A loop valine, gripped by two antibody side chains, sat at the heart of this site on a DUF6894 domain-containing protein from Methylobacterium.

Target sequence: MPRYYLDLHDEQSTTRDTVGIECADGDAVGVMANRLLAEVAAHEPIIAGQKTLLASVRDEAGHVVYASTLNLTGTRVQIPAKVPPTQVILQVA

Starting antibody Fv: VH: QVQLVQSGAEVKKPGASVKVSCKAFGYKFHHTGIHWVRQAPGQGLEWVGWIFPALGYTNYAQKFQGRVTMTRDTSISTAYMELSRLRSDDTAVYYCARSDDDMVLGGIWGQGTMVTVSS VL: DIQMTQSPSSVSASVGDRVTIACRASESISNDLNWYQQRPGKAPQLLIYAASTLQSGVPSRFSGSGSGTDFTLTINSLQPEDFATYYCQQEDFTTLTFGGGTKLEIK

Predicted structure:
């Protein structure tokens, strides 16, 4: 089986994959990279703000053959207190 | 401070199973893998296998295929190695060790867990 | 699997001596070779990775060299704390293998 290396980048650091995983092909490793990002995001949650994760997949020759990005934005929802004082003027053509 | 802390020594009879734990501190457990290496008394080091906690992906040395299972509990940052159908030549100190950015088997090792198999 | 052959299996030396330990891989592993030091009753400690790069905090009297199949660990001016067992370990393949070890004993 081909071997691929899944490097993980977050906003603070890069973790280089020195061990790698064996996958049947580039599509299989792409699925694994997406799962890696989902697992990291699930265990490093945010409530408000933004989290960006990037997985880079390298083959045995060292070439990046796939990349995946996960962007998570959390926002507390606020209910508007009132309608703006300006009048809305509708124009009929 | 990065460290790996292992469970205490075990004494088992042939045919039994043992489960050794390895708790990680001071780094993001999901970001790198854990190796297991054993050393029989007076002998050299022998690689048992590896687990990548984020994916549950494992790779075992051929010698241990069918007898070893590596798992993890991500909620407590702990990796496990279970070895079944124990025999006297499984008597060894079992180490966990973390992968590193620059090397497959890094410099961060647990303190070791002595497993003794005797009748 | 890659076979790693260390020589000698043991060596007696005195403080201040220069010691050389050899490690040979059964196939080329480029520079994907590490050296570990293990004191009795302790976990192995990384000395050198990528054949020649010293781990942080390792004294400069340790050096590594080689590539492909033949590798060498050299200890210049041996100190009392250097009496231990030394292992080479290959990282180029899907399974990891260690050399059989070299026990360095005080003469």
């Amino acid at each position: 089986m081909p071997r691929y290396y899944l490097d993980l980048h977050d906003e603070q650091s890069t973790t280089r994959d020195t061990v790698g995983i064996e996958c049947a092909d580039g599509d299989a490793v792409g699925v694994m990279a997406n799962r890696l990002l989902a697992e990291v995001a699930a265990h490093e949650p945010i409530i408000a703000g933004q989290k960006t994760l990037l997985a880079s997949v390298r083959d045995e020759a060292g070439h990046v053959v796939y990349a995946s990005t996960l962007n998570l934005t959390g926002t507390r929802v606020q209910i508007p207190a009132k309608v703006p004082p300006t009048q809305v003027i509708l124009q009929v053509a | 401070q990065v460290q790996l802390v292992q469970s205490g020594a075990e004494v088992k009879k042939p045919g039994a199973s043992v489960k050794v734990s390895c708790k990680a501190f001071g780094y993001k457990f999901h970001h790198t893998g854990i190796h297991w290496v054993r050393q029989a008394p007076g002998q050299g080091l022998e690689w048992v296998g590896w687990i990548f906690p984020a994916l549950g992906y494992t790779n075992y040395a051929q010698k241990f295929q069918g007898r070893v299972t590596m798992t993890r509990d991500t909620s407590i940052s702990t990796a496990y190695m279970e070895l079944s159908r124990l025999r006297s030549d499984d008597t060894a100190v079992y180490y966990c060790a973390r992968s590193d950015d620059d090397m497959v088997l890094g410099g961060i090792w647990g303190q070791g867990t002595m497993v003794t198999v005797s009748s | 699997d890659i076979q790693m052959t260390q020589s000698p299996s043991s060596v007696s030396a005195s403080v201040g001596d220069r010691v050389t330990i050899a490690c040979r891989a059964s196939e080329s592993i480029s520079n994907d070779l590490n050296w570990y030091q293990q004191r009795p009753g302790k976990a192995p400690q990384l000395l050198i990775y990528a054949a020649s790069t010293l781990q942080s905090g390792v004294p400069s009297r340790f050096s590594g060299s080689g590539s492909g199949t033949d590798f060498t660990l050299t200890i210049n001016s041996l100190q009392p704390e250097d009496f231990a067992t030394y292992y080479c370990q290959q990282e180029d393949f899907t399974t990891l293998t260690f050399g059989g070890g070299t026990k360095l004993e005080i003469k």

All structures and binding effects here were computed, and none was measured. Numbering runs sequentially along each chain.

At the start, heavy-chain W50 and V104 rested on that valine, target V19, while CDR-H3 hydrogen-bonded to target R16 and T18. CDR-H2 covered target I21 and a neighbouring helix, and CDR-H1 reached target D10, H43 and E44.

Bearing heavy-chain H35N+D101H, the binder was predicted to bind far less strongly than the start. Heavy-chain H35 had only grazed target V19, whereas D101 had leaned on target R16 and hydrogen-bonded to its backbone. The candidate had no reliable pose, and neither substitution could be blamed alone.

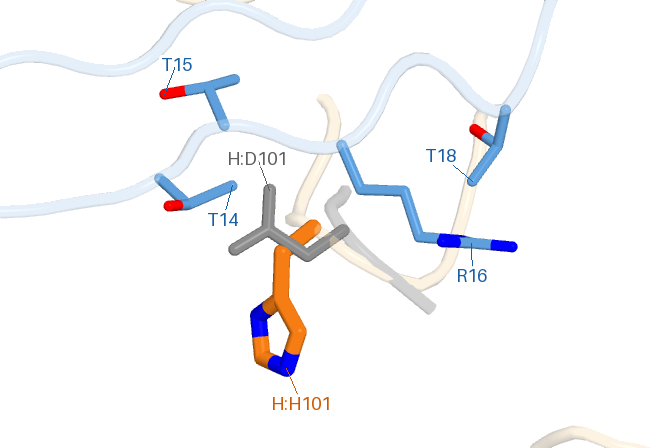
Heavy-chain D101H beside target T14, T15, R16 and T18, with the old side chain gray, the new one orange and target residues blue. Here and below, any dashes link polar atoms that lie close in one sampled model; the text follows the consensus of the predictions, so the two can differ.

Once heavy-chain K28R+M103A was in the sequence, predicted affinity was lower. The lysine had formed a salt bridge with target D10, and the methionine's backbone had bonded to target T18. Arginine kept the charge, but its contacts could not be placed with confidence.

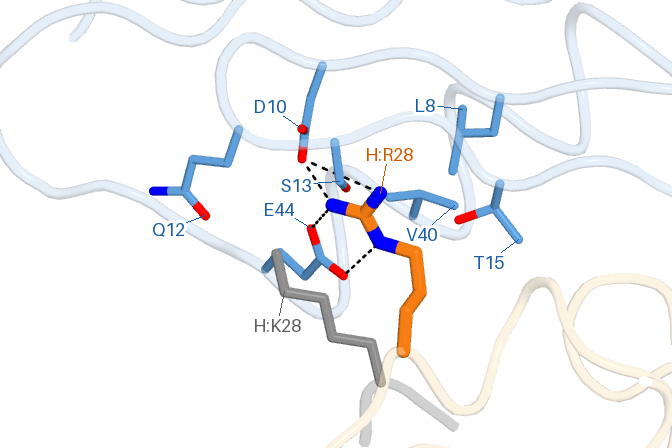
Heavy-chain K28R near target D10 and E44.

Adding heavy-chain M103D+V104D was expected to make binding much weaker. The valine had lain against target T18 and V19. No dependable pose emerged, but further carboxylates in an already acidic loop plausibly suited this partly nonpolar surface poorly.

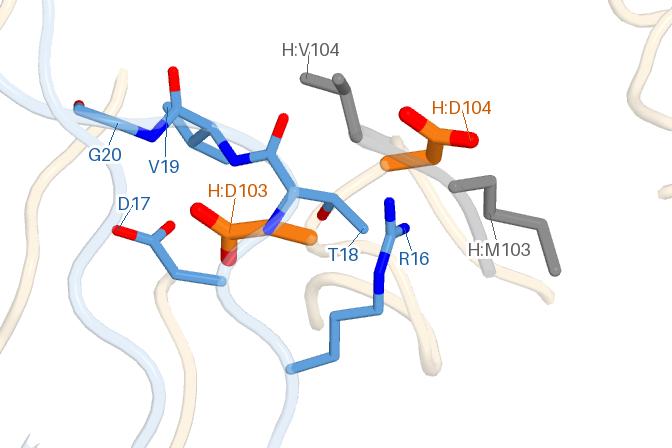
Heavy-chain M103D+V104D laid onto the earlier design's pose, beside target R16 through G20.

The heavy-chain Y57W variant was predicted to bind less avidly than the start. Tyrosine had touched target I21 and hydrogen-bonded to the backbone of target E22. Tryptophan's larger ring may have fitted badly, although its placement was uncertain.

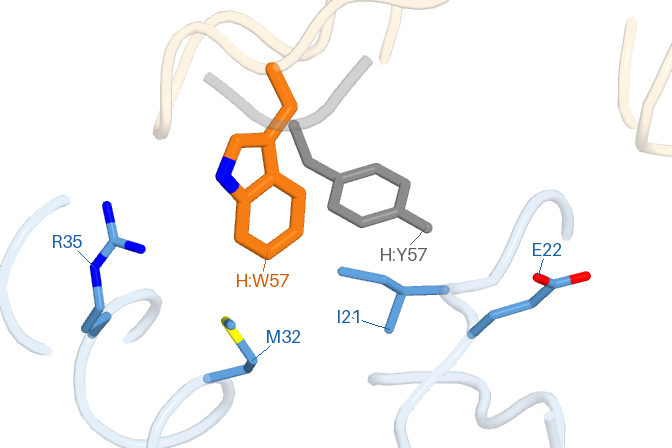
Heavy-chain Y57W with target I21, E22, M32 and R35.

The heavy-chain G33Y change seemed to help predicted binding greatly. Glycine had made no lasting contact, whereas tyrosine lay across target D17, V19 and I21 and hydrogen-bonded to D17, apparently filling vacant space. Heavy-chain F52 gained contact with target I21, and heavy-chain Y57 reached target M32 while losing its bond to E22. This became the best design so far.

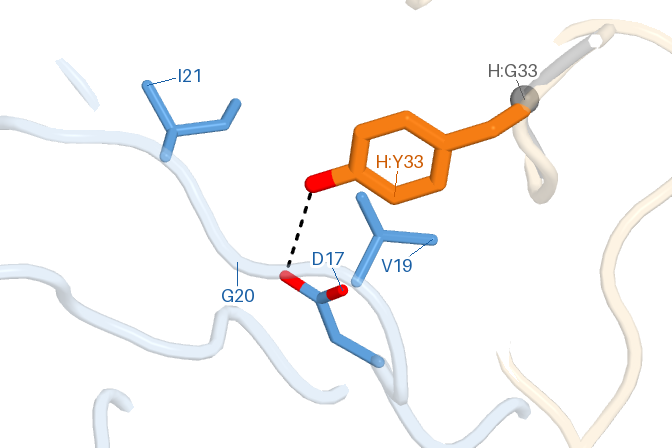
Heavy-chain G33Y with target D17, V19 and I21.

With heavy-chain Y57F+S99G, the binder was modelled as binding less strongly than the G33Y design. Phenylalanine still touched target I21 and M32 but lacked the hydrogen bond that tyrosine now made to target R35. Glycine gave up serine's faint contact with target T18 and V19, and heavy-chain Y33 slipped off target I21. Either substitution could have been responsible.

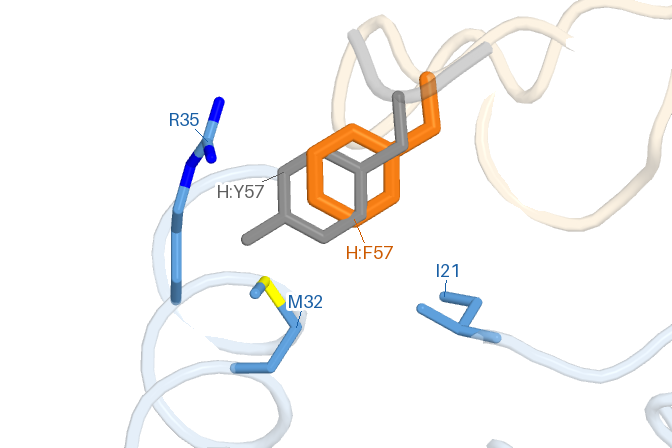
Heavy-chain Y57F with target I21, M32 and R35.

Once heavy-chain T32Y was in place, computed affinity was far lower. Threonine had merely brushed target T15, and the candidate could not be positioned reliably, so contacts did not explain the drop.

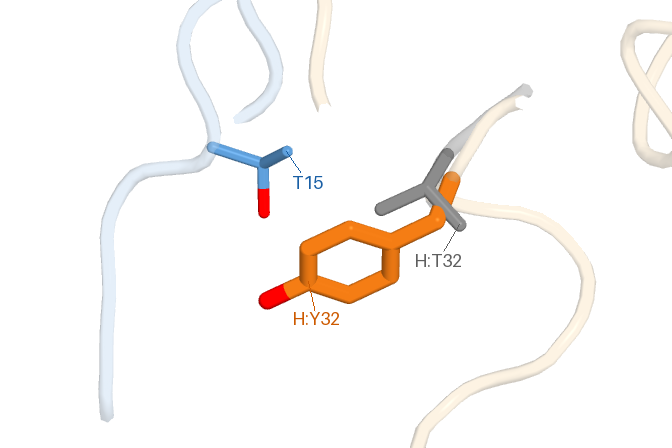
Heavy-chain T32Y laid onto the earlier design's pose, near target T15.

Adding heavy-chain Y33D was predicted to make binding much weaker. Aspartate kept contact with target V19 but lost D17 and I21, and heavy-chain F52 also left target I21. Heavy-chain H30 picked up target V40 and E44 without making up the difference. A short acid probably covered too little surface and may have been repelled by target D17.

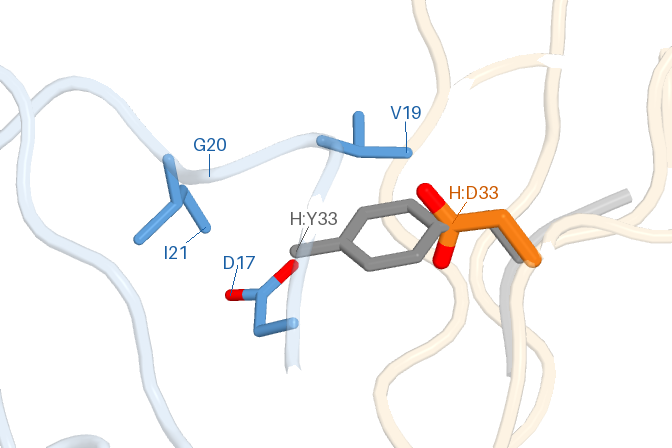
Heavy-chain Y33D with target D17, V19 and I21.

The heavy-chain H30I+V104A variant was expected to bind more avidly than the best design so far. Isoleucine retained histidine's contact with target H43 and added nonpolar V40, while alanine held target V19 but released T18. Heavy-chain K28 gained a salt bridge to target E44, and the light-chain F93 backbone bonded to target R3. Both substitutions were carried forward, their separate contributions unknown.

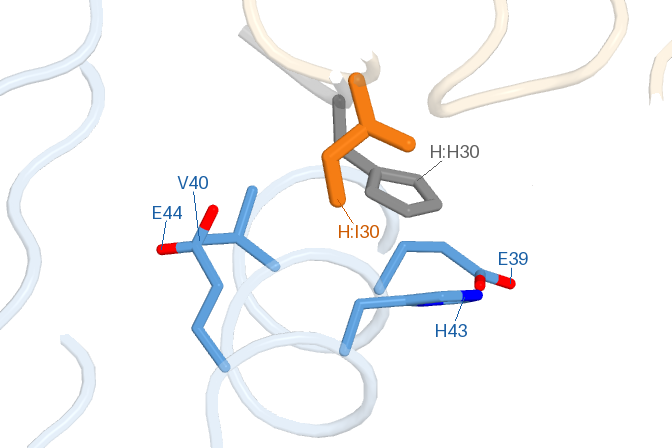
Heavy-chain H30I with target V40, H43 and E44.

The heavy-chain M103T change seemed to help modelled binding, and it too was kept. Both residues hydrogen-bonded to target T18 through their backbone, so the contacts left the gain unexplained. A compact, branched threonine may have steadied the loop.

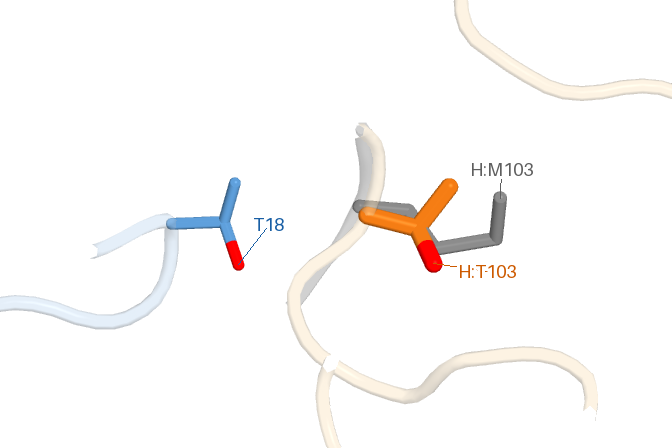
Heavy-chain M103T beside target T18.

Bearing heavy-chain A54Y+L55I, the binder was predicted to bind far less strongly than the best design so far. Alanine had sat just within reach of target L36 and E39, and leucine had covered target M32, R35 and L36. Extra bulk or altered branching may have crowded this helix, but there was no trustworthy pose to check.

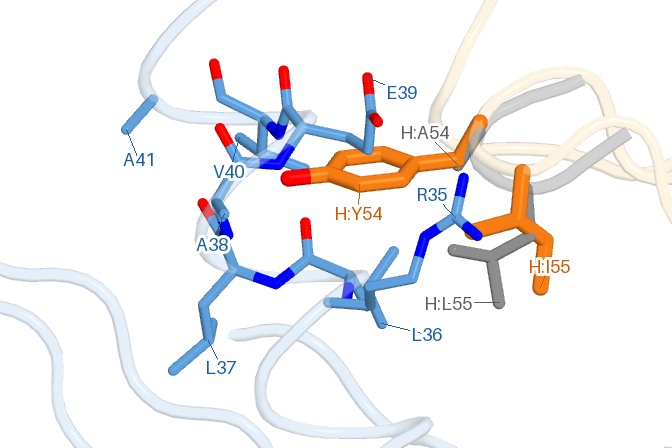
Heavy-chain A54Y+L55I laid onto the earlier design's pose, near target R35, L36 and E39.

Once heavy-chain L55Q+D100L was in the sequence, expected affinity was much lower. A polar amide replaced the leucine on the target helix, and leucine replaced an aspartate whose backbone had bonded to target T18. Either could have disturbed the interface, whose new arrangement remained unresolved.

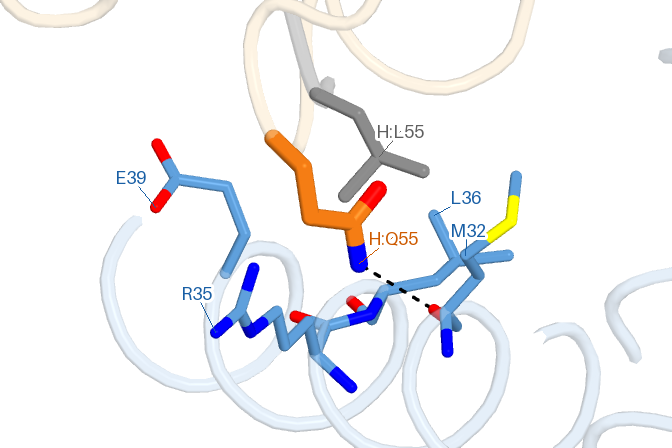
Heavy-chain L55Q with target M32, R35, L36 and E39.

Adding heavy-chain T32Y, this time to the design carrying H30I, M103T and V104A, made little difference to predicted binding. Tyrosine settled against target T15, which threonine had scarcely reached, but was not kept. Its effect apparently depended on the surrounding sequence.

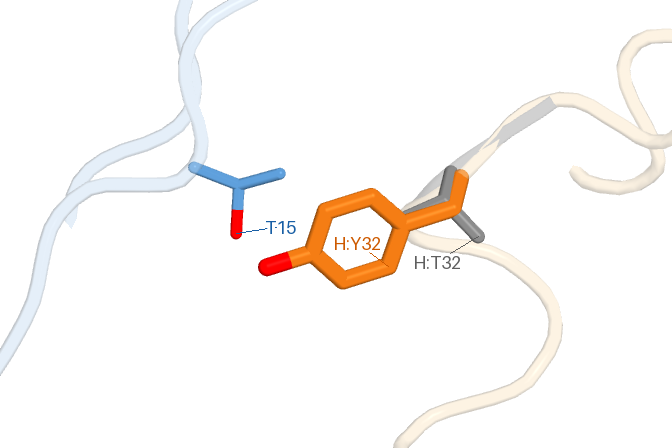
Heavy-chain T32Y beside target T15.

The heavy-chain Y33L + light-chain F93Y variant was predicted to bind far less avidly than the best design so far. Leucine touched only target V19, giving up D17 and I21. Heavy-chain F52 and L55 lost target I21 and M32 respectively, although the heavy-chain A104 backbone gained a bond to target T18. The light-chain backbone bond to target R3 survived, making Y33L the likelier cause.

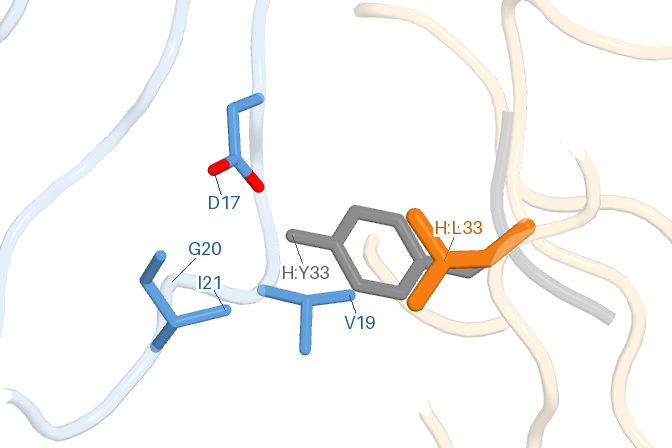
Heavy-chain Y33L with target D17, V19 and I21.

The heavy-chain H31R change seemed to do little to computed binding and was not kept. Histidine had touched target L8 and T15 and hydrogen-bonded to E44. Arginine kept target L8 and formed salt bridges with D10 and E44, but approached the positive charge of target K51, while heavy-chain K28 lost its bridge to target D10. Gains and losses may have cancelled.

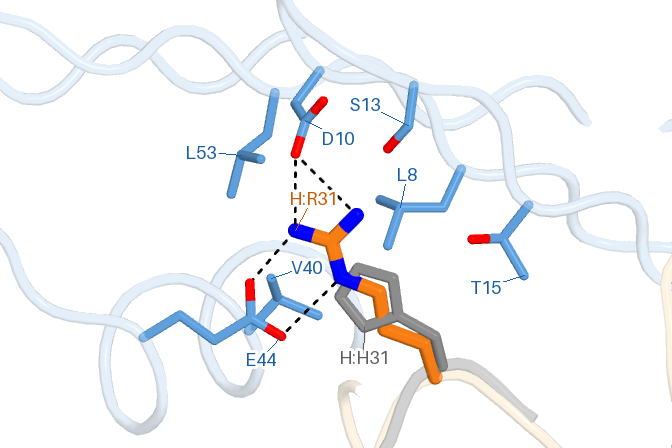
Heavy-chain H31R with target L8, D10, T15 and E44.

Bearing heavy-chain D100Y, the binder was expected to bind far less strongly. The position's backbone bond to target T18 disappeared, and heavy-chain D101 lost its hold on target R16, although heavy-chain A104 gained a backbone bond to target T18. Aspartate probably supported a loop shape that the bulky ring could not.

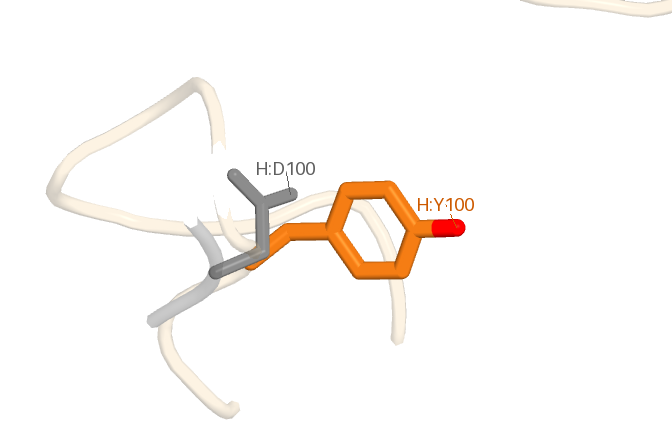
Heavy-chain D100Y, with no target residue near enough to draw.

Once heavy-chain Y57I was present, predicted affinity was essentially unchanged, and tyrosine stayed. Both side chains rested on target I21 and M32, and by this stage tyrosine no longer bonded to target R35. Nonpolar contact apparently sufficed in this background.

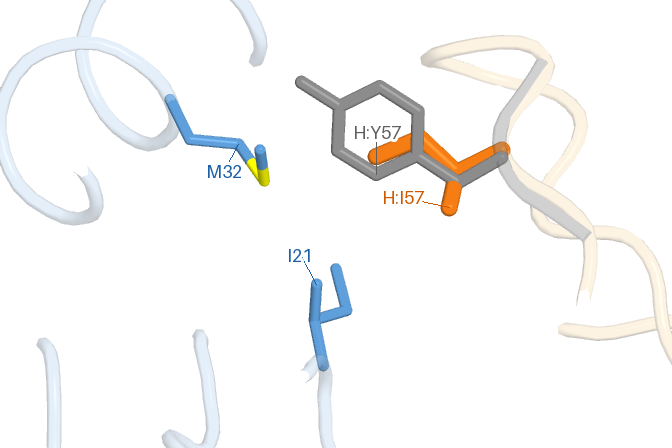
Heavy-chain Y57I with target I21 and M32.

Adding light-chain F93T left modelled binding about the same, and it was not carried forward. Both residues hydrogen-bonded to target R3 through the backbone, which presumably made the side chain less important.

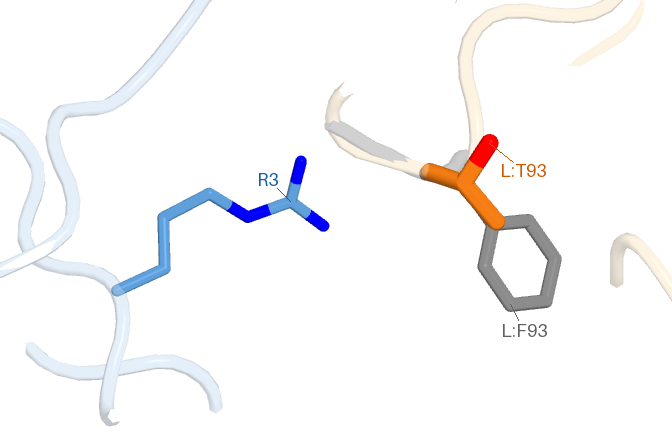
Light-chain F93T beside target R3.

The best design overall carried heavy-chain H30I+G33Y+M103T+V104A. It had a confidently modelled interface and was predicted to bind far better than the start.

Final sequence: VH: QVQLVQSGAEVKKPGASVKVSCKAFGYKFIHTYIHWVRQAPGQGLEWVGWIFPALGYTNYAQKFQGRVTMTRDTSISTAYMELSRLRSDDTAVYYCARSDDDTALGGIWGQGTMVTVSS VL: DIQMTQSPSSVSASVGDRVTIACRASESISNDLNWYQQRPGKAPQLLIYAASTLQSGVPSRFSGSGSGTDFTLTINSLQPEDFATYYCQQEDFTTLTFGGGTKLEIK

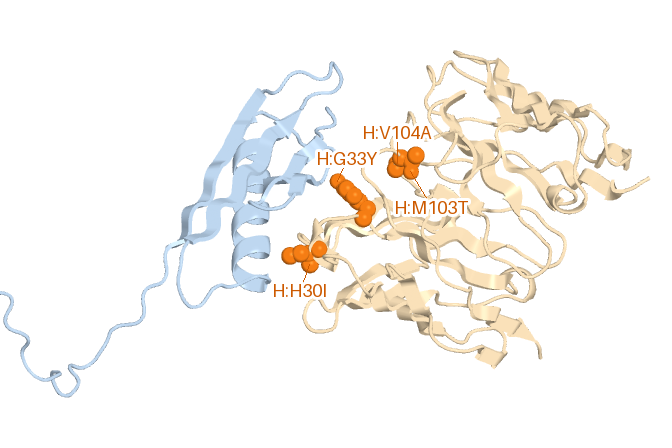
The whole final complex, with the target pale blue, the binder pale orange and side chains that differ from the start as orange spheres.

The predictions favored, above all, tyrosine at heavy-chain 33, covering target V19 and I21 and hydrogen-bonding to D17. Around it, heavy-chain W50, F52, L55 and either tyrosine or isoleucine at 57 supplied nonpolar surface for target V19, I21, M32 and L36. Heavy-chain I30 and A104 were favored as a pair. CDR-H3 did best with heavy-chain D100, D101 and T103 making backbone bonds to target R16 and T18, while heavy-chain K28 and H31 gave target D10 and E44 charged or polar partners.

The predictions argued against aspartate, and probably leucine, at heavy-chain 33, tryptophan at 57 and bulk at 100. Judging only from paired substitutions, they also disfavored acids at heavy-chain 103 and 104 and disturbance of the small-plus-nonpolar pair at heavy-chain 54 and 55.